# Side-chain swaps in a nanobody against a DUF3795 protein

The target is a DUF3795 domain-containing protein from Eubacteriales.

Target sequence: MDKLIAYCGINCSTCPLFIATSTENISLKQELADKWGEIYKRTFDIEEMKCYGCKSGRKFFLSDKCNITQCNTSKGIHTCKQCSNSPCKRINEFYEWQKNNKTGVEFI

Starting nanobody, numbered sequentially along the chain: QVKLQESGGGLVQPGESLTLSCAVSVRFFQYYPVGWYRQAPGKQREMVASISFFGTTKYLDSVKGRFTVSRDNTKNTVKLQMNSLKPEDTAIYYCNAAQHGKSGAERYWGQGTQVTVSS

A model of the two together, with the target as the first chain:
Amino acid sequence: MDKLIAYCGINCSTCPLFIATSTENISLKQELADKWGEIYKRTFDIEEMKCYGCKSGRKFFLSDKCNITQCNTSKGIHTCKQCSNSPCKRINEFYEWQKNNKTGVEFI
Amino acid sequence: QVKLQESGGGLVQPGESLTLSCAVSVRFFQYYPVGWYRQAPGKQREMVASISFFGTTKYLDSVKGRFTVSRDNTKNTVKLQMNSLKPEDTAIYYCNAAQHGKSGAERYWGQGTQVTVSS
């Protein structure tokens, strides 16, 4: 099981926040805080910009109440691609939101 | 090991164009800001253009509208399109990948490529 593939299908190994965290790249954390601050309509402190993957227990704090994670875990699956209803409305809206806002994440 | 290699320099006439290319062989290249710098004889090295992870660009005032920086993360390259070249653009052009990490700033330089615009 690849712990660097998020339940939603984001590739954590290419995610800019994961990379900034694992390489301690302060410049990238600041660029993310600025960009994602515009997208999420809030200010991010650089200390909040950390993530080791949603399956790690040390994830980005906005992921703590992720409905996609809850859906996957309730079904005993590891990605939405394993779901018999995939792609569902929830995951399609999530994919489109990430794409439209150009968050910098990539999907498997 | 970080390696940057510039190409595309040459001798041109005023008003002509050149495209410089920088091949970057560094892990996580797409996450580094990359910049073009130049150094003319007897002058200090100056930033000409830069491009960030999300594609934000910055330019030296004297090259705005004439130079365009772009990056291709699938090919690990950064390009500098130089149009309407002037004799004062004559310099050695360097590409640079830089980040500010836990241990302070890290900067990696290429060997440079000569651009000469005849006067």

All structures and binding effects here are predicted by computation, not measured in experiments.

## Variant 1: F28Y, Y31S, F54L

Swapping F28Y and Y31S in CDR1 and F54L in CDR2 puts the nanobody far behind the starting design in the prediction. Originally, F28 rests against target I19 and T23. Y31 hydrogen-bonds to the target's T14 backbone and contacts T14, P16, I19 and L28, while F54 lies against target E31, L32, K35 and T103.

The variant has no reliable placement. Removing two aromatic rings may cost too much nonpolar contact, but no single swap can be blamed. The starting sequence remains the working design.

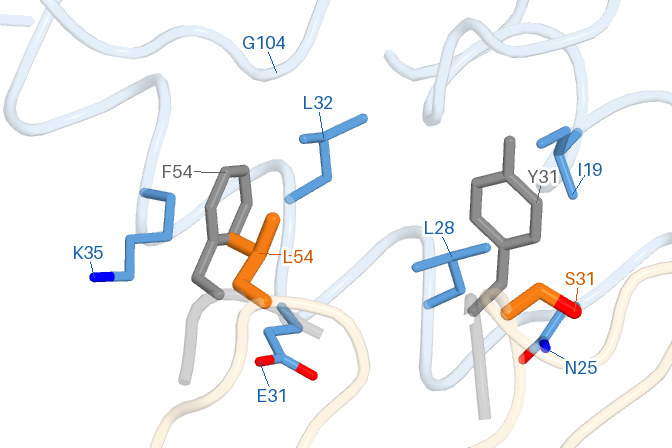
F54L and Y31S near target I19, L28, E31, L32 and K35, with old side chains gray, new ones orange and target residues blue. Only one of the repeated predictions is pictured each time, with dashes for its possible hydrogen bonds; the text counts only contacts that most of the models share.

## Variant 2: F54I

F54I alone is strongly disfavored by the calculation. The nanobody loses the ring that covers helical target residues E31, L32 and K35, and no longer finds a dependable pose. Isoleucine is also hydrophobic, but it is shorter and branches near the backbone, so shape and reach probably matter here. F54 stays.

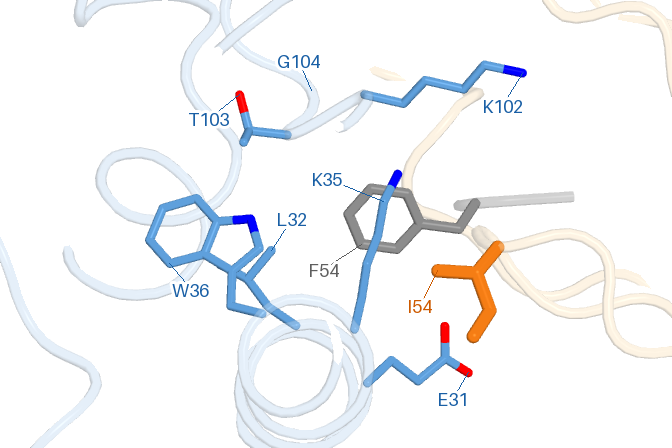
F54I beside target E31, L32, K35, W36 and T103.

## Variant 3: Q30R

With Q30R in CDR1, the modelled interface improves. The glutamine has no consistent contact with the target. Arginine forms a salt bridge with target E106 and a hydrogen bond to the G104 backbone. Its length and positive charge appear to suit this acidic stretch of loop, putting an idle position to use. R30 enters the working design.

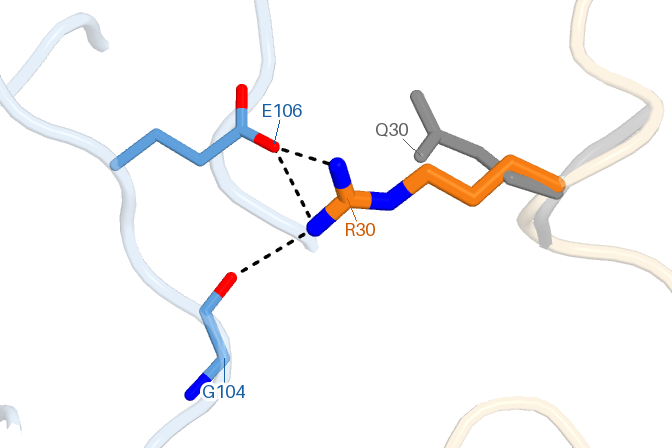
Q30R with target G104 and E106.

## Variant 4: S52N

S52N in CDR2 scores about level with the working design. Serine hydrogen-bonds to target E31, and asparagine keeps that bond while adding close contact. However, nanobody F53 and F54 lose their backbone hydrogen bonds to E31, and F54 leaves target T103. The gain and losses may cancel, and S52 is kept.

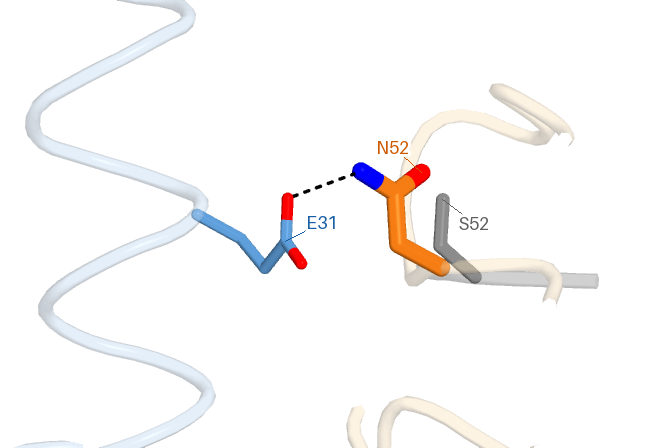
S52N with target E31.

## Variant 5: K102R

The predicted effect of K102R in the nanobody's CDR3 is roughly neutral. In the working design, lysine lies against target E24, and arginine adds a salt bridge to that contact. Both are long and positive, and the lysine itself pairs with E24 in the starting model, so the swap may offer little that is new. It is not carried forward.

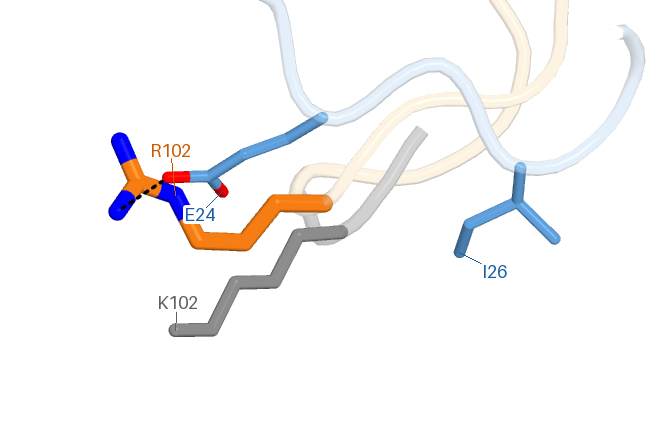
Nanobody K102R near target E24 and I26.

## Variant 6: S52I, F54W, G101A

Together, S52I and F54W in CDR2 and G101A in CDR3 come out behind in the prediction. I52 touches target E31 but cannot make serine's hydrogen bond. W54 keeps contact with target L32, K35 and T103 and reaches W36 and G104, yet loses E31. A101, like glycine, only grazes the target.

Nanobody F53 also loses its backbone bond to E31, and Q99 its close contact with target N25. Losing the hydrogen bonds around E31 may outweigh the larger ring's reach, although the swaps cannot be separated. None is kept.

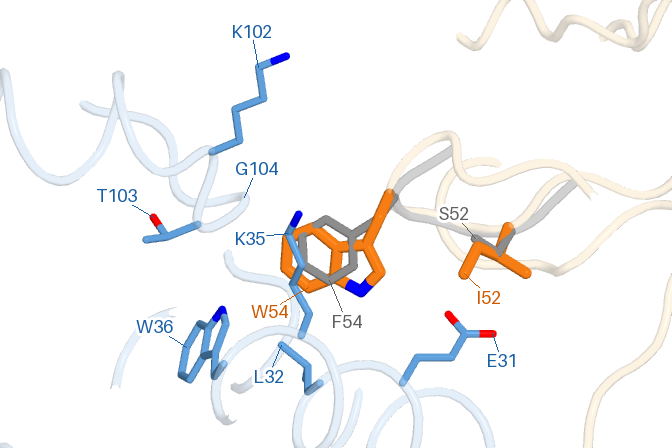
F54W and S52I near target E31, L32, K35, W36, T103 and G104.

## Variant 7: F53E

F53E in CDR2 makes the modelled interface deteriorate sharply. Phenylalanine sits against target P16, L28 and G104, with its backbone bonded to E31. The glutamate variant cannot be placed with confidence. A charged group is probably a poor substitute for a ring on this nonpolar patch, and F53 is retained.

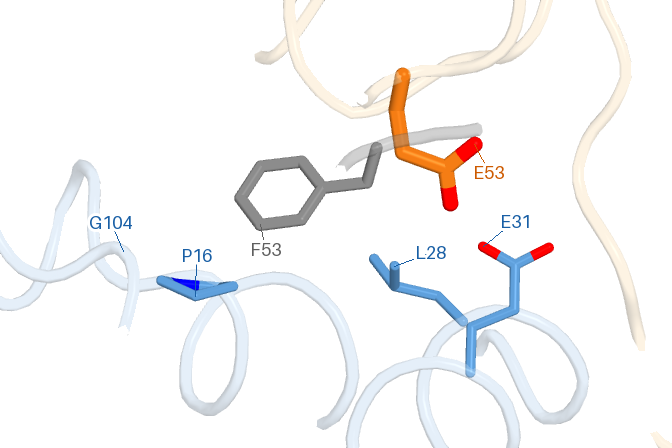
F53E among target P16, L28, E31 and G104.

## Variant 8: Y31E

The calculation heavily disfavors Y31E. Nanobody Y31 does two jobs, hydrogen-bonding to the target's T14 backbone and covering P16, I19 and L28. Glutamate has neither the ring nor the hydroxyl donor, which may explain why no trustworthy pose emerges. The working design keeps its tyrosine.

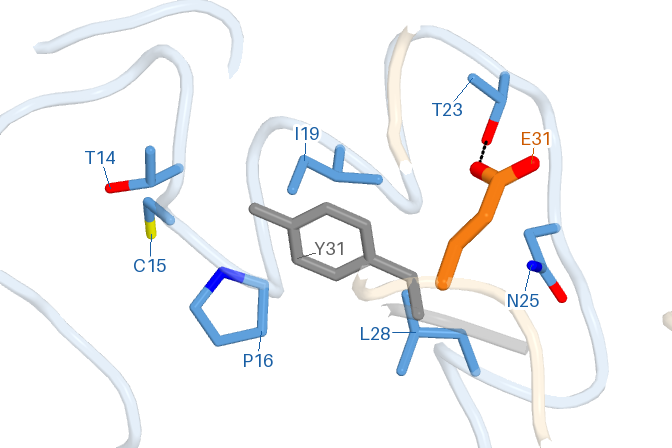
Y31E near target T14, P16, I19 and L28.

## Variant 9: H100R, G101L, K102R

The CDR3 combination of H100R, G101L and K102R comes out ahead in the prediction. R100 preserves histidine's contacts: backbone hydrogen bonds with target I26 and S27, and close contact with I26. L101 settles against target N25, where glycine only brushed E24 and I26. R102 stays against target E24 and adds a backbone-to-backbone bond with it.

Elsewhere, nanobody R30 gains a hydrogen bond to the target's T14 backbone, while Q99 loses close contact with N25. A snugger CDR3 may explain the gain. K102R alone was neutral, and the credit belongs to the set. All three swaps join the working design.

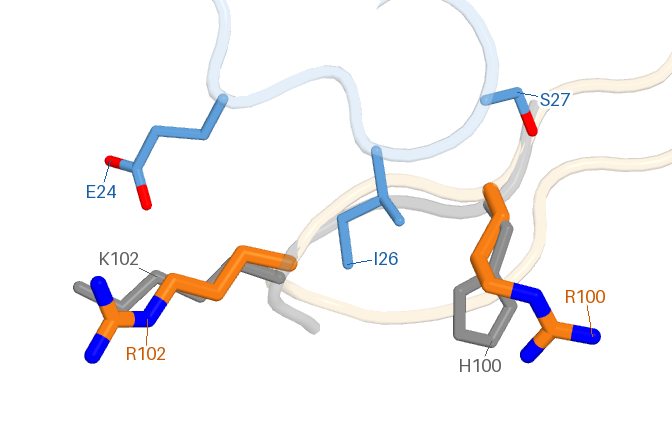
Nanobody H100R and K102R with target E24, I26 and S27.

## Variant 10: R100V

R100V leaves the prediction essentially unchanged. Valine keeps the backbone hydrogen bonds to target I26 and S27, and its close contact shifts from I26 to S27. Since a small, uncharged residue does as well as arginine, this position seems to work mainly through its backbone. R100 remains.

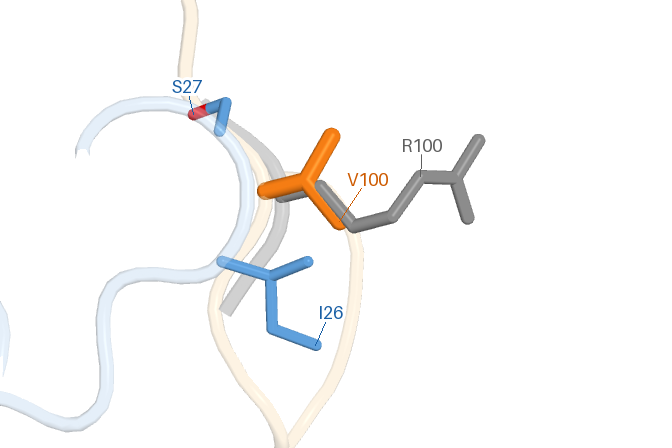
R100V with target I26 and S27.

## Variant 11: F53H

F53H has a strongly negative predicted effect. The phenylalanine contacts target P16 and L28, whereas the histidine variant has no credible pose. Histidine keeps a ring, but a smaller and more polar one. Taken with F53E, this suggests that the patch needs a hydrophobic partner, so F53 stays.

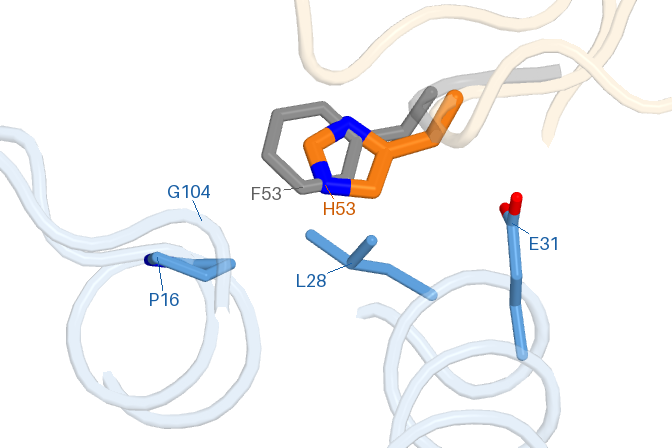
F53H among target P16, L28, E31 and G104.

## Variant 12: Y31S

On its own, Y31S scores far below the working design. Serine only skims target I19, N25 and L28. Tyrosine's bond to the T14 backbone is gone, as is its close fit against P16, I19 and L28. A hydroxyl apparently achieves little without the ring that positions it and covers the surface. The swap is dropped.

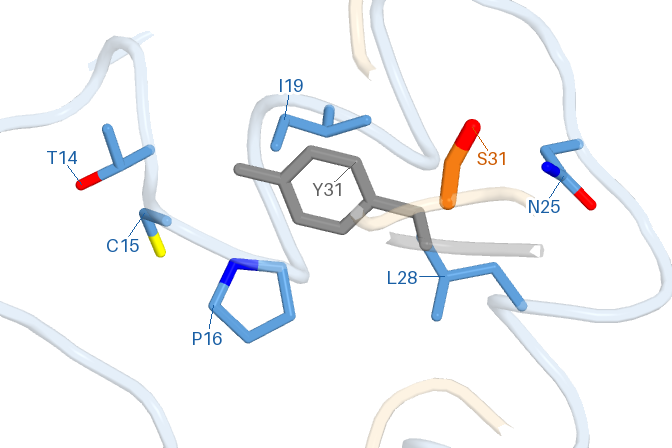
Y31S near target T14, P16, I19, N25 and L28.

## Variant 13: Y31D

Y31D also falls far behind in the prediction. Its pose is too uncertain to assign contacts. Aspartate is short and charged, ill-suited to replacing tyrosine against target P16, I19 and L28. Since neutral serine fares badly too, the missing ring is a likelier common cause than charge. Y31 is retained.

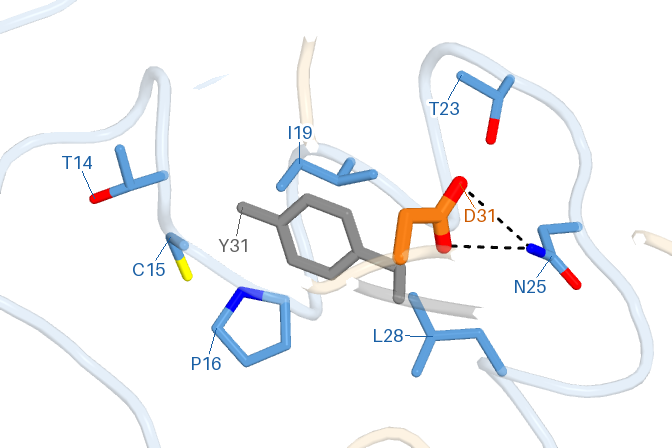
Y31D near target T14, P16, I19 and L28.

## Variant 14: S52R, F53K, R100H

With S52R, F53K and R100H, the modelled interface deteriorates severely. No reliable pose remains to show what replaces S52's bond to target E31, F53's contact with P16 and L28, or R100's backbone bonds to I26 and S27.

F53K is a plausible suspect, given the other polar swaps there and histidine's earlier fit at position 100. The bulky R52 could also contribute. The working design is unchanged.

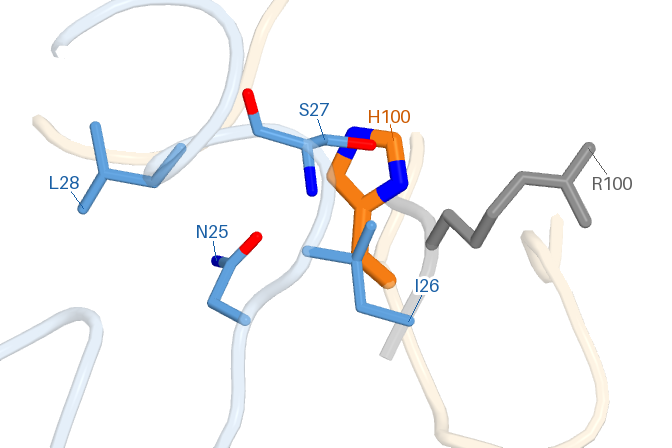
R100H near target N25, I26, S27 and L28, with the variant laid onto the earlier design's pose.

## Variant 15: R100K

The calculation has no clear preference for R100K over the working design. Lysine reproduces arginine's backbone bonds to target I26 and S27 and its contact with I26. As with valine, the result points to a position that tolerates different side chains. R100 is kept.

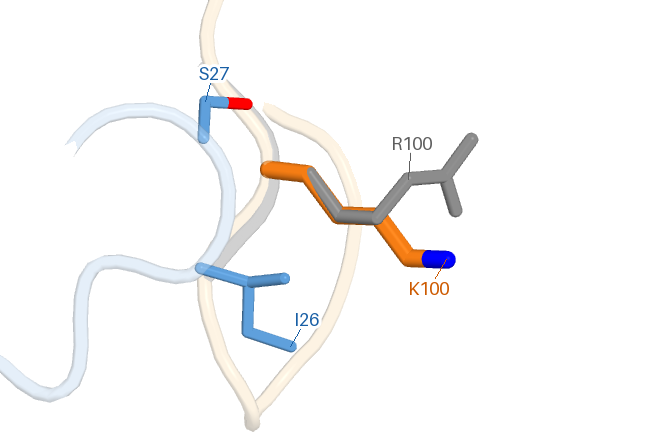
R100K with target I26 and S27.

## Variant 16: S52N

Tried with the revised CDR3, S52N has a positive predicted effect. Asparagine rests against target E31 without serine's hydrogen bond. Nanobody F54 loses its backbone bond to E31 and its contact with target T103, and F28 leaves target I19.

These contacts do not explain the improvement. The same swap was neutral in variant 4, so its value may depend on the rest of the nanobody. N52 enters the working design.

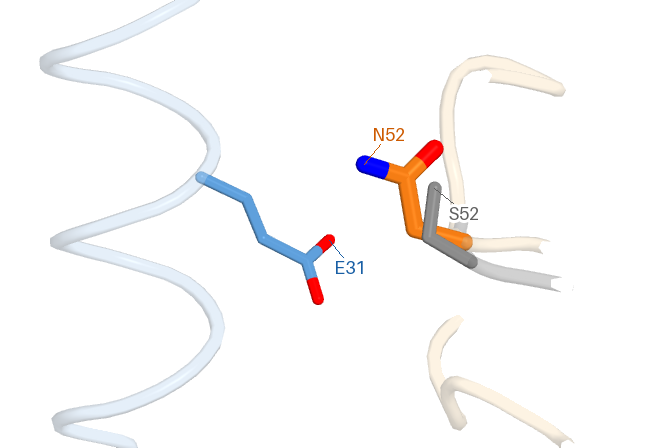
S52N beside target E31.

## Variant 17: R30G

R30G scores below the working design. Arginine forms a salt bridge with target E106 and hydrogen-bonds to the T14 and G104 backbones, while glycine makes no lasting contact. Nanobody F28 regains target I19, but F53 loses its backbone bond to E31. The result mirrors Q30R and supports the inference that arginine's polar contacts matter. R30 stays.

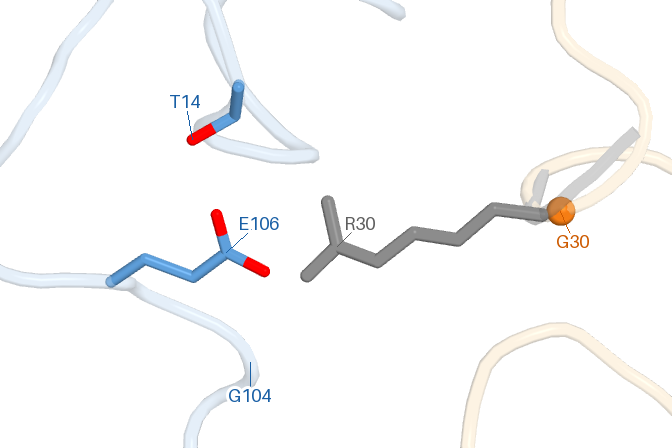
R30G with target T14, G104 and E106.

## The final design and what the target wants

Variant 16 is the best design overall, carrying Q30R, S52N, H100R, G101L and K102R. It comes out far ahead of the start in the prediction, and its modelled interface is moderately confident.

Final sequence: QVKLQESGGGLVQPGESLTLSCAVSVRFFRYYPVGWYRQAPGKQREMVASINFFGTTKYLDSVKGRFTVSRDNTKNTVKLQMNSLKPEDTAIYYCNAAQRLRSGAERYWGQGTQVTVSS

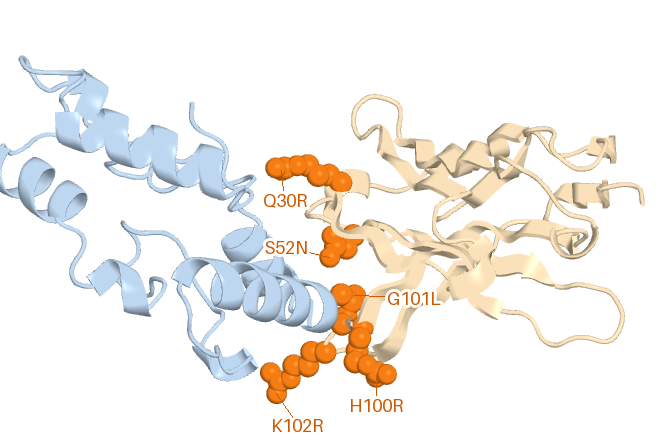
The final complex, with the target pale blue, the nanobody pale orange and side chains that differ from the start as orange spheres.

The predictions favor an aromatic core on the nanobody: Y31 against target I19 and L28 and bonded to the T14 backbone, F53 against P16 and L28, and F54 against E31, L32 and K35. Beside that core, they favor arginine at position 30, reaching target E106 and nearby backbone groups. Position 52 suits a small polar residue next to target E31, with asparagine ahead only alongside the revised CDR3.

In CDR3, nanobody Q99 hydrogen-bonds to target N25, and position 100 bonds through its backbone to I26 and S27, accepting arginine, lysine or valine about equally. L101 against target N25 and R102 against E24 are favored as part of a set with R100.

The calculations argue against small or acidic residues at nanobody position 31, polar or charged ones at 53, isoleucine at 54 and glycine at 30.